The starting design was a helical minibinder of 68 residues, modelled with its second and third helices lying against the target, a DUF6455 domain-containing protein from Hyphomicrobium.

Target sequence: MEWPLCRLVERRANRMTVVMDRLGVDALTLVRRDGGCAYADARTTCLHCPYAQDCLAWLDADPPSSERPDFCPNLAVFESCRKTTT

Starting binder: MSEKDKRMFEEFRKEFLKEVGTGPLAIKQFNWHAEGFKLLLKVAPEEEAEEVFKNLIRHSKKEFKELQ

Structure prediction before any mutation:
């Protein structure tokens, strides 16, 4: 059934964007890495991620969580693409 | 976006829909890639953009098959 998959893709896309923003990820750096493959791999990883509940808890915490999201399979690549401060 | 960037984006969209599909699932996958590709077009040389174009379509075609 295609409709539930459409909702999954949309939710995981939005979630990945928020996670990247909170971690200070430079989206352009990620997209340029390995000719776009790093970005595509990160998307696939997030789409199939078994830790959605941990991710939502981290995102929805009140007050916002100060802990690193160690559960996230993309944490290493995201941190490797963080914006440099000047 | 420049006129050249708009043309490359439309070619990406056209080829994506041709290779991956035109249904709602394929459109959601396209929209997810489109955000990153628009950023790339602003700064990357044409050769890099074409490489990323091909890689994203290839990955999306595989992912679309596996999701179904």

All structures and binding outcomes here were predicted by computation, and none was measured.

On binder helix 2, Leu25 rested against target Glu2, Leu5 and Cys6, Lys28 paired with target Glu10, and Trp32 and His33 met target Arg43. On binder helix 3, Glu48 formed a salt bridge with target Arg32, Val52 covered target Gly35 and Gly36, and Glu63 and Leu67 reached target Leu47.

## Step 1: Positions 29 and 56

The edits p.Gln29Leu and p.Leu56Phe were together predicted to improve binding over the start. On helix 2, binder Gln29 had only grazed target Val9 and Arg43, whereas leucine settled against Val9. On helix 3, phenylalanine turned the marginal contacts of Leu56 into packing against target Gly36, Tyr39 and Ala40, where the two small residues plausibly left room for a ring. Binder Glu51 also gained contact with target Gly35. Better nonpolar fit may explain the gain, though neither edit was isolated. Both were carried forward in the running best.

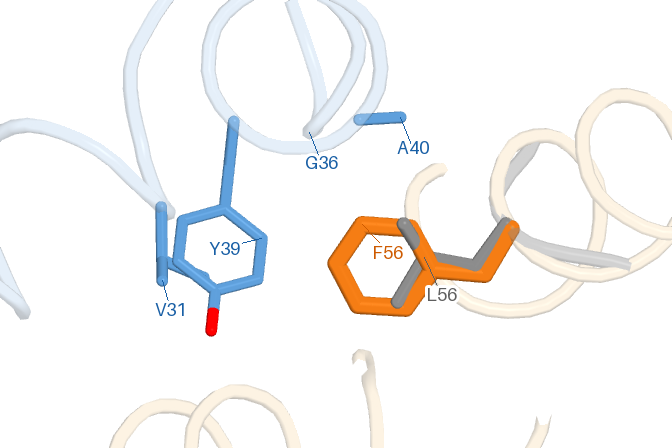
The p.Leu56Phe edit, with the old side chain in gray, the new one in orange, and target Val31, Gly36, Tyr39 and Ala40 in blue. Each close-up shows one of several predicted models, with close polar atoms joined by dashes; the text counts only contacts that most of the models share.

## Step 2: Positions 25 and 48

Combining p.Leu25Phe with p.Glu48Asp brought a large predicted loss, and the pair was dropped. Binder Leu25 had fitted against target Glu2, Leu5 and Cys6, while Glu48 had paired with target Arg32. The variant could not be placed reliably, so its contacts were unknown. The ring may have crowded the first site, or the shorter aspartate may have fallen short of the arginine.

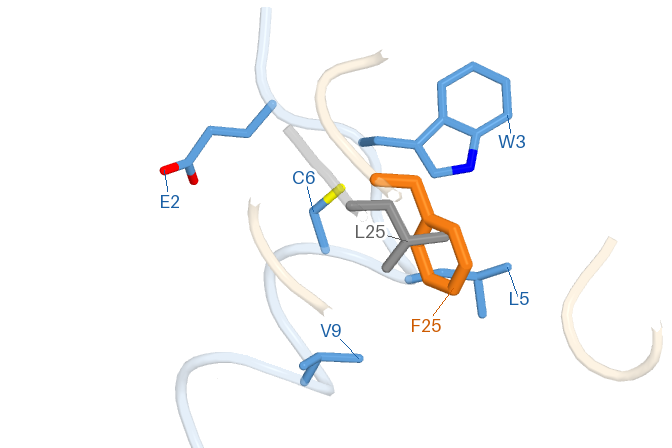
The p.Leu25Phe edit beside target Glu2, Trp3, Leu5, Cys6 and Val9.

## Step 3: Positions 28 and 48

The pair p.Lys28Glu and p.Glu48Met was predicted to weaken binding severely and was discarded. No dependable bound arrangement emerged. Both original residues had made salt bridges, binder Lys28 to target Glu10 and binder Glu48 to target Arg32. Glutamate would set like charges together at the first site, and methionine would remove the attraction at the second. Either could have contributed.

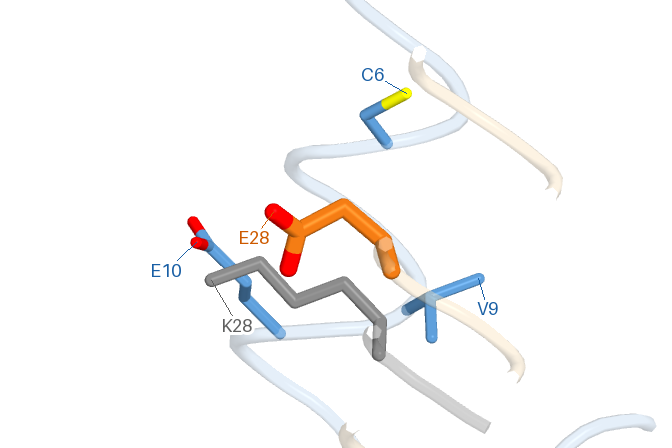
The p.Lys28Glu edit with target Cys6, Val9 and Glu10.

## Step 4: Position 36

On its own, p.Gly36Leu left predicted binding about the same and was not kept. The glycine on binder helix 2 had scarcely reached target Val31, while leucine lay against target Ala27, Val31 and Tyr39. Binder Ser60 gained a hydrogen bond to target Arg43, binder His33 shifted from target Ala40 to Tyr39, and binder Val43 lost target Arg32. Leucine seemed suited to this nonpolar patch, but the added contact gave no net benefit.

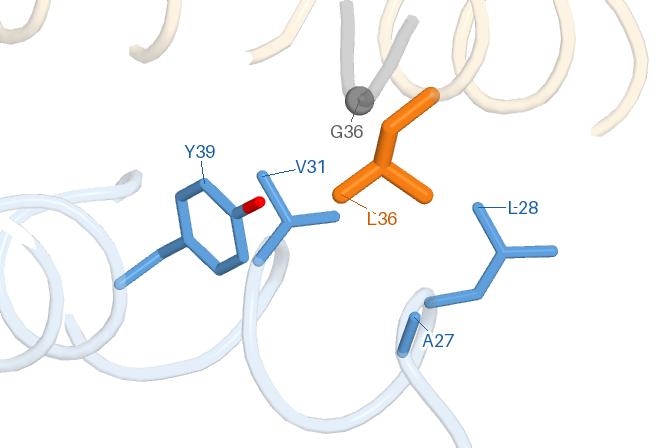
The p.Gly36Leu edit among target Ala27, Leu28, Val31 and Tyr39.

## Step 5: Positions 29 and 56

Together, p.Leu29Ala and p.Phe56Asp were computed to be highly unfavorable, and the running best stood. Binder Leu29 had covered target Val9, and Phe56 had covered target Gly36, Tyr39 and Ala40. The variant's placement was too uncertain to read. Alanine would offer less nonpolar surface, and aspartate would probably pay a price for burying its charge.

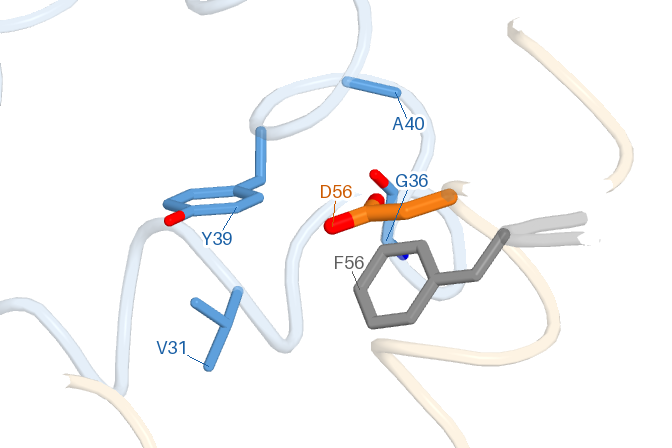
The p.Phe56Asp edit facing target Val31, Gly36, Tyr39 and Ala40.

## Step 6: Positions 56 and 59

The edits p.Phe56Leu and p.His59Lys were predicted to be tolerated, with no advantage, and were not adopted. Leucine at binder position 56 again only brushed the target. Further along helix 3, lysine gave up the histidine's hydrogen bonds to target Thr44 and the Ala40 backbone, but lay against target Cys37 and Ala40 and formed a salt bridge with Asp41. That bridge may have offset the lost contacts, or both changes may have mattered little.

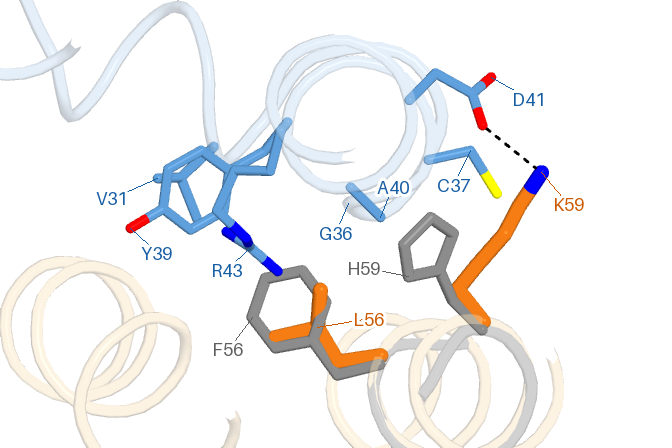
The p.His59Lys and p.Phe56Leu edits near target Gly36, Cys37, Tyr39, Ala40, Asp41 and Arg43.

## Step 7: Positions 39 and 63

Introducing p.Leu39His and p.Glu63Lys was predicted to impair binding greatly, so neither was retained. Binder Leu39 had sat at the edge of target Ala27 and Leu28. Binder Glu63 had leaned on target Leu47 and hydrogen-bonded to His48. With no trustworthy model of the complex, the cause remained open: lysine cannot accept a hydrogen bond as glutamate does, and histidine would bring polarity beside a nonpolar patch.

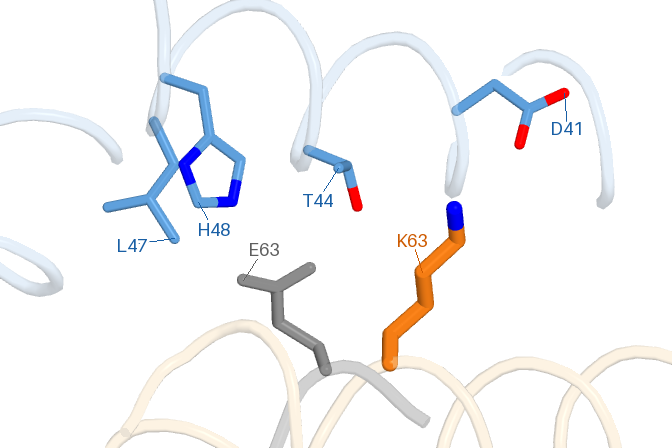
The p.Glu63Lys edit, overlaid on the earlier design's pose, with target Asp41, Thr44, Leu47 and His48.

## Step 8: Position 59

The single edit p.His59Phe was computed to be roughly neutral and was set aside. Phenylalanine lost the hydrogen bonds to target Ala40 and Thr44 and rested against target Cys37, Ala40 and Asp41. Binder His33 also lost touch with Ala40. The histidine's hydrogen bonds therefore appeared replaceable by other contact with this stretch of target helix.

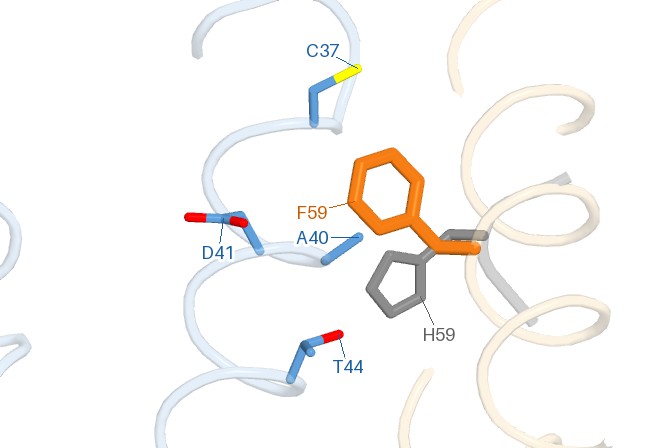
The p.His59Phe edit alongside target Cys37, Ala40, Asp41 and Thr44.

## Step 9: Position 67

With p.Leu67Asn came a large predicted loss, and leucine stayed. Near the end of helix 3, binder Leu67 had spanned target Leu5 and Leu47. Asparagine kept only Leu5, and binder His33 lost target Ala40. A nonpolar bridge between the two target leucines was probably important in this design, and a small polar amide made a poor substitute.

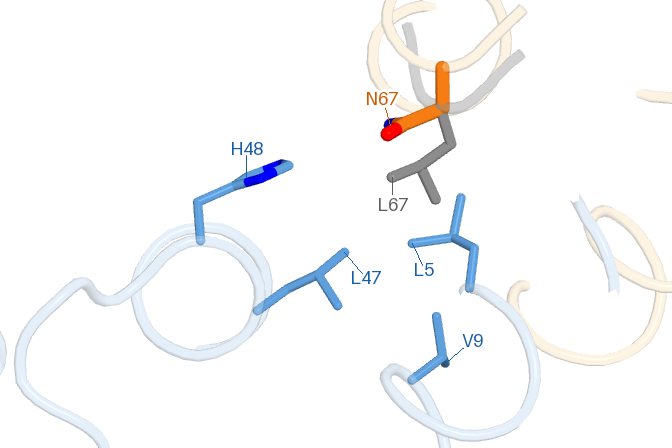
The p.Leu67Asn edit with target Leu5, Val9, Leu47 and His48.

## Step 10: Positions 24 and 40

The helix 2 edits p.Pro24Ser and p.Leu40Phe were predicted to weaken binding and were rejected. Binder Pro24 had skimmed target Glu2 and Cys6, and serine made a backbone hydrogen bond with Glu2. Phenylalanine touched the same target residues as Leu40 had, Val31 and Arg32. These contacts did not explain the loss.

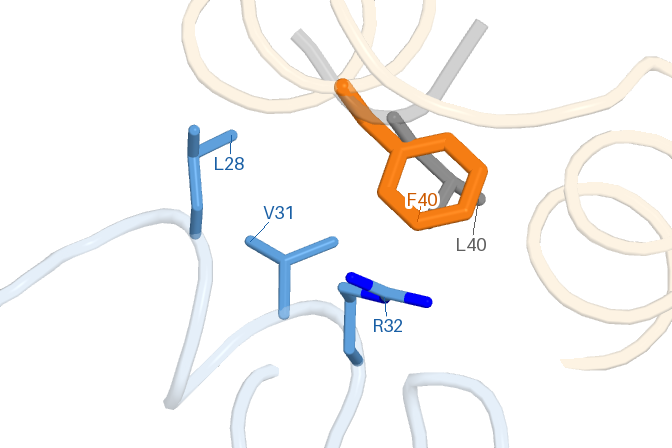
The p.Leu40Phe edit next to target Leu28, Val31 and Arg32.

## Step 11: Position 10

The charge reversal p.Glu10Lys made no appreciable difference to predicted binding and was not carried on. This binder position lay on helix 1, where neither side chain held a lasting contact with the target, which probably accounted for the tolerance. Elsewhere, binder Trp32 picked up a backbone hydrogen bond with target Arg43.

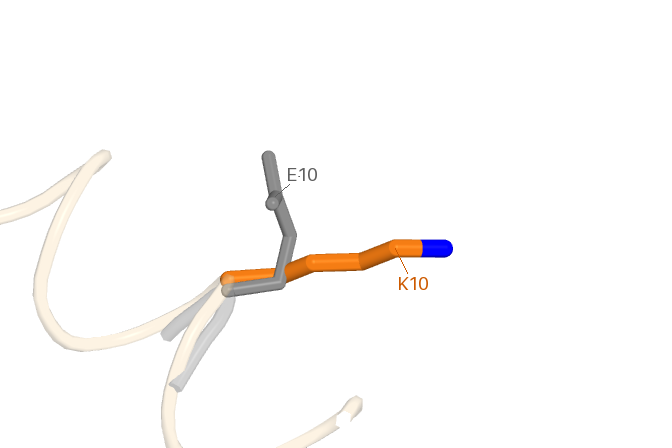
The binder's p.Glu10Lys edit, with no target residue near enough to be drawn.

## Step 12: Positions 29 and 59

Pairing p.Leu29Ile with p.His59Lys gave neither a predicted gain nor a loss, leaving the running best in place. Isoleucine made only faint contact with target Val9, where leucine had fitted closely. Lysine again traded the histidine's hydrogen bonds for a salt bridge to target Asp41, and binder Val43 lost target Arg32. Small effects may have cancelled.

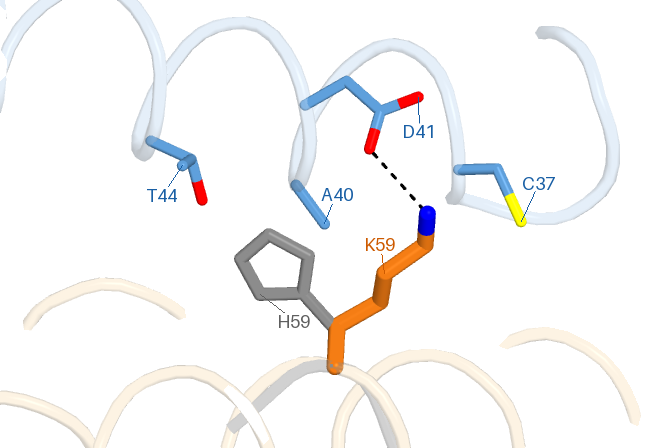
The p.His59Lys edit beside target Cys37, Ala40, Asp41 and Thr44.

## Step 13: Positions 48 and 67

The combination of p.Glu48Ala and p.Leu67Glu was predicted to be very damaging and was abandoned. The binder found no convincing position on the target. Alanine could not keep the salt bridge to target Arg32, and glutamate would put a charge between target Leu5 and Leu47. Step 9 suggested that losing binder Leu67 could have been enough, so the share due to Glu48 stayed unknown.

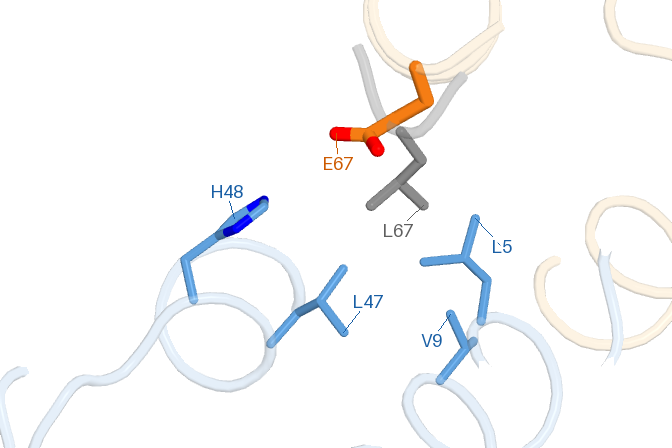
The p.Leu67Glu edit, superimposed on the earlier design's pose, with target Leu5, Val9, Leu47 and His48.

## Step 14: Position 32

The edit p.Trp32Asn was predicted to strengthen binding and entered the running best. On helix 2, tryptophan had pressed against target Val9, Ala13, Arg43 and Leu47, with a backbone hydrogen bond to Tyr39. Asparagine kept that bond and the Arg43 contact, added a backbone hydrogen bond with Arg43, and shed the rest. A compact polar residue may have suited the arginine's surroundings better than a bulky ring, despite covering less surface.

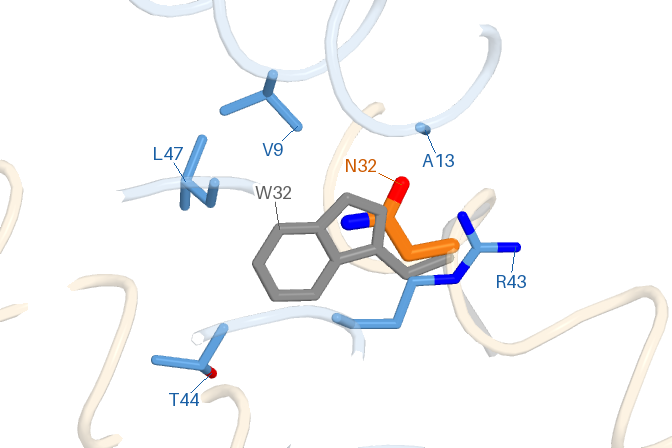
The p.Trp32Asn edit among target Val9, Ala13, Arg43, Thr44 and Leu47.

## Step 15: Positions 22 and 36

Adding p.Thr22Ser and p.Gly36Leu was computed to be favorable, and both joined the running best. Binder position 22, in a loop, had no stable target contact before or after. Binder Gly36 had hardly met target Val31 and Tyr39, whereas leucine engaged both, along with Ala27 and Leu28.

Nearby, binder Asn32 exchanged its backbone hydrogen bonds for contact with target Ala13, binder Leu29 gained a backbone hydrogen bond with target Arg43, and target Val9 passed from binder Lys28 to Leu25. Since p.Gly36Leu had been neutral in step 4, removing Trp32 may have let it become useful, but a contribution from the serine could not be excluded.

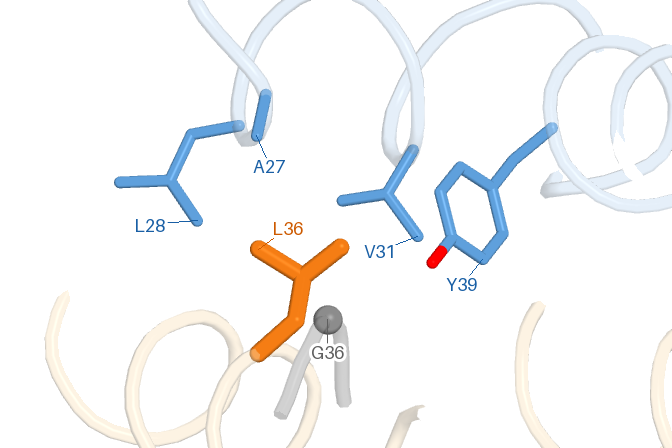
The p.Gly36Leu edit facing target Ala27, Leu28, Val31 and Tyr39.

## Step 16: Positions 25 and 33

The edits p.Leu25Val and p.His33Gln were predicted to leave binding essentially unchanged and were not taken up. Valine held target Glu2, Leu5 and Cys6 but lost Val9 and the backbone hydrogen bond to Glu2. Glutamine preserved the hydrogen bond to target Tyr39 and replaced packing against Arg43 with a hydrogen bond. Target Arg43 also gained a bond with binder Asn32 while losing contacts with binder Leu29, Phe56 and Ser60, suggesting that it could be accommodated in several ways.

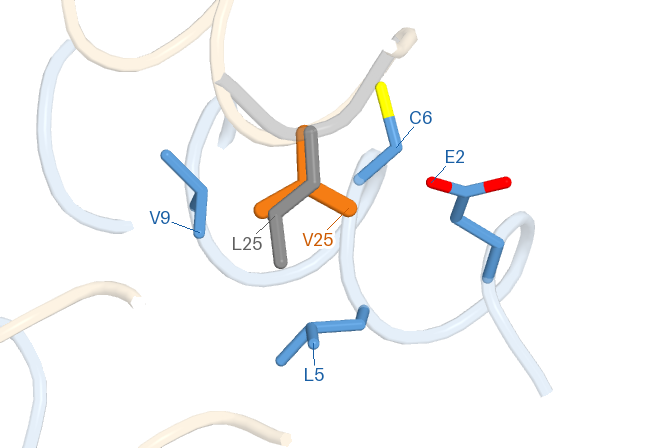
The p.Leu25Val edit near target Glu2, Leu5, Cys6 and Val9.

## Step 17: Position 29

By itself, p.Leu29Glu was predicted to impair binding sharply, and it was discarded. Glutamate formed a salt bridge with target Arg43 but lost the leucine's packing against Val9 and its backbone hydrogen bond with Arg43. Binder Leu25 also let go of target Glu2, and binder Lys28 of target Cys6. The new charge pair apparently could not repay the loosening at the start of helix 2.

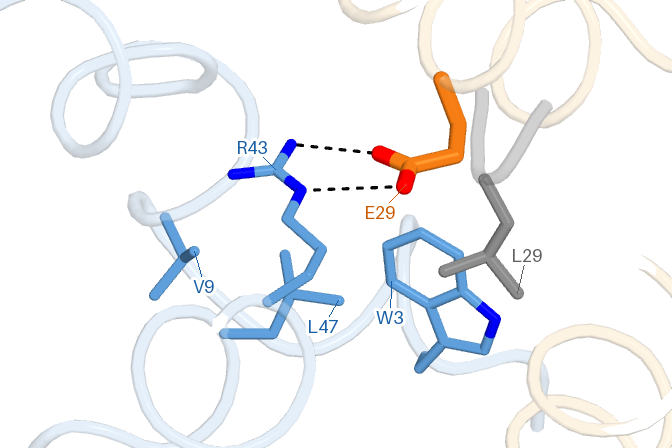
The p.Leu29Glu edit with target Trp3, Val9, Arg43 and Leu47.

## The resulting design

The best design came from step 15 and carried p.Thr22Ser, p.Gln29Leu, p.Trp32Asn, p.Gly36Leu and p.Leu56Phe. It showed a large predicted gain over the start, with a confidently modelled interface.

Final binder: MSEKDKRMFEEFRKEFLKEVGSGPLAIKLFNNHAELFKLLLKVAPEEEAEEVFKNFIRHSKKEFKELQ

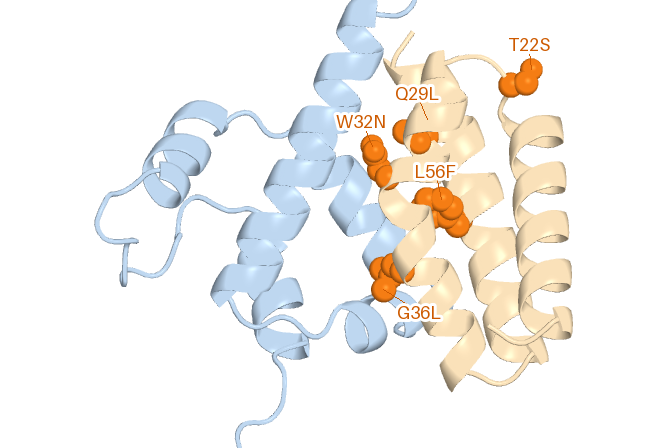
The whole final complex, with the target in pale blue, the binder in pale orange, and side chains that differ from the start as orange spheres.

The predictions favored nonpolar side chains along binder helix 2: at positions 25 and 29 for the target patch around Leu5, Cys6 and Val9, and at 36, 39, 40 and 43 for the target stretch from Ala27 to Arg32. Between them, they preferred asparagine to tryptophan at binder position 32 and accepted histidine or glutamine at 33 as a hydrogen-bond partner for target Tyr39. On helix 3, the favored design placed Phe56 against target Tyr39 and Arg43, while binder position 59 tolerated varied chemistry. Binder Leu67 looked worth keeping, although it was not among the final design's interface contacts.

The predictions also favored retaining binder Lys28, Glu48 and Glu63 opposite target Glu10, Arg32 and His48 respectively, though each was only ever changed alongside another edit. Their clearest warning was against putting a charge at binder position 29 or a polar side chain at 67, where the target offered nonpolar surface, even when a new salt bridge was within reach.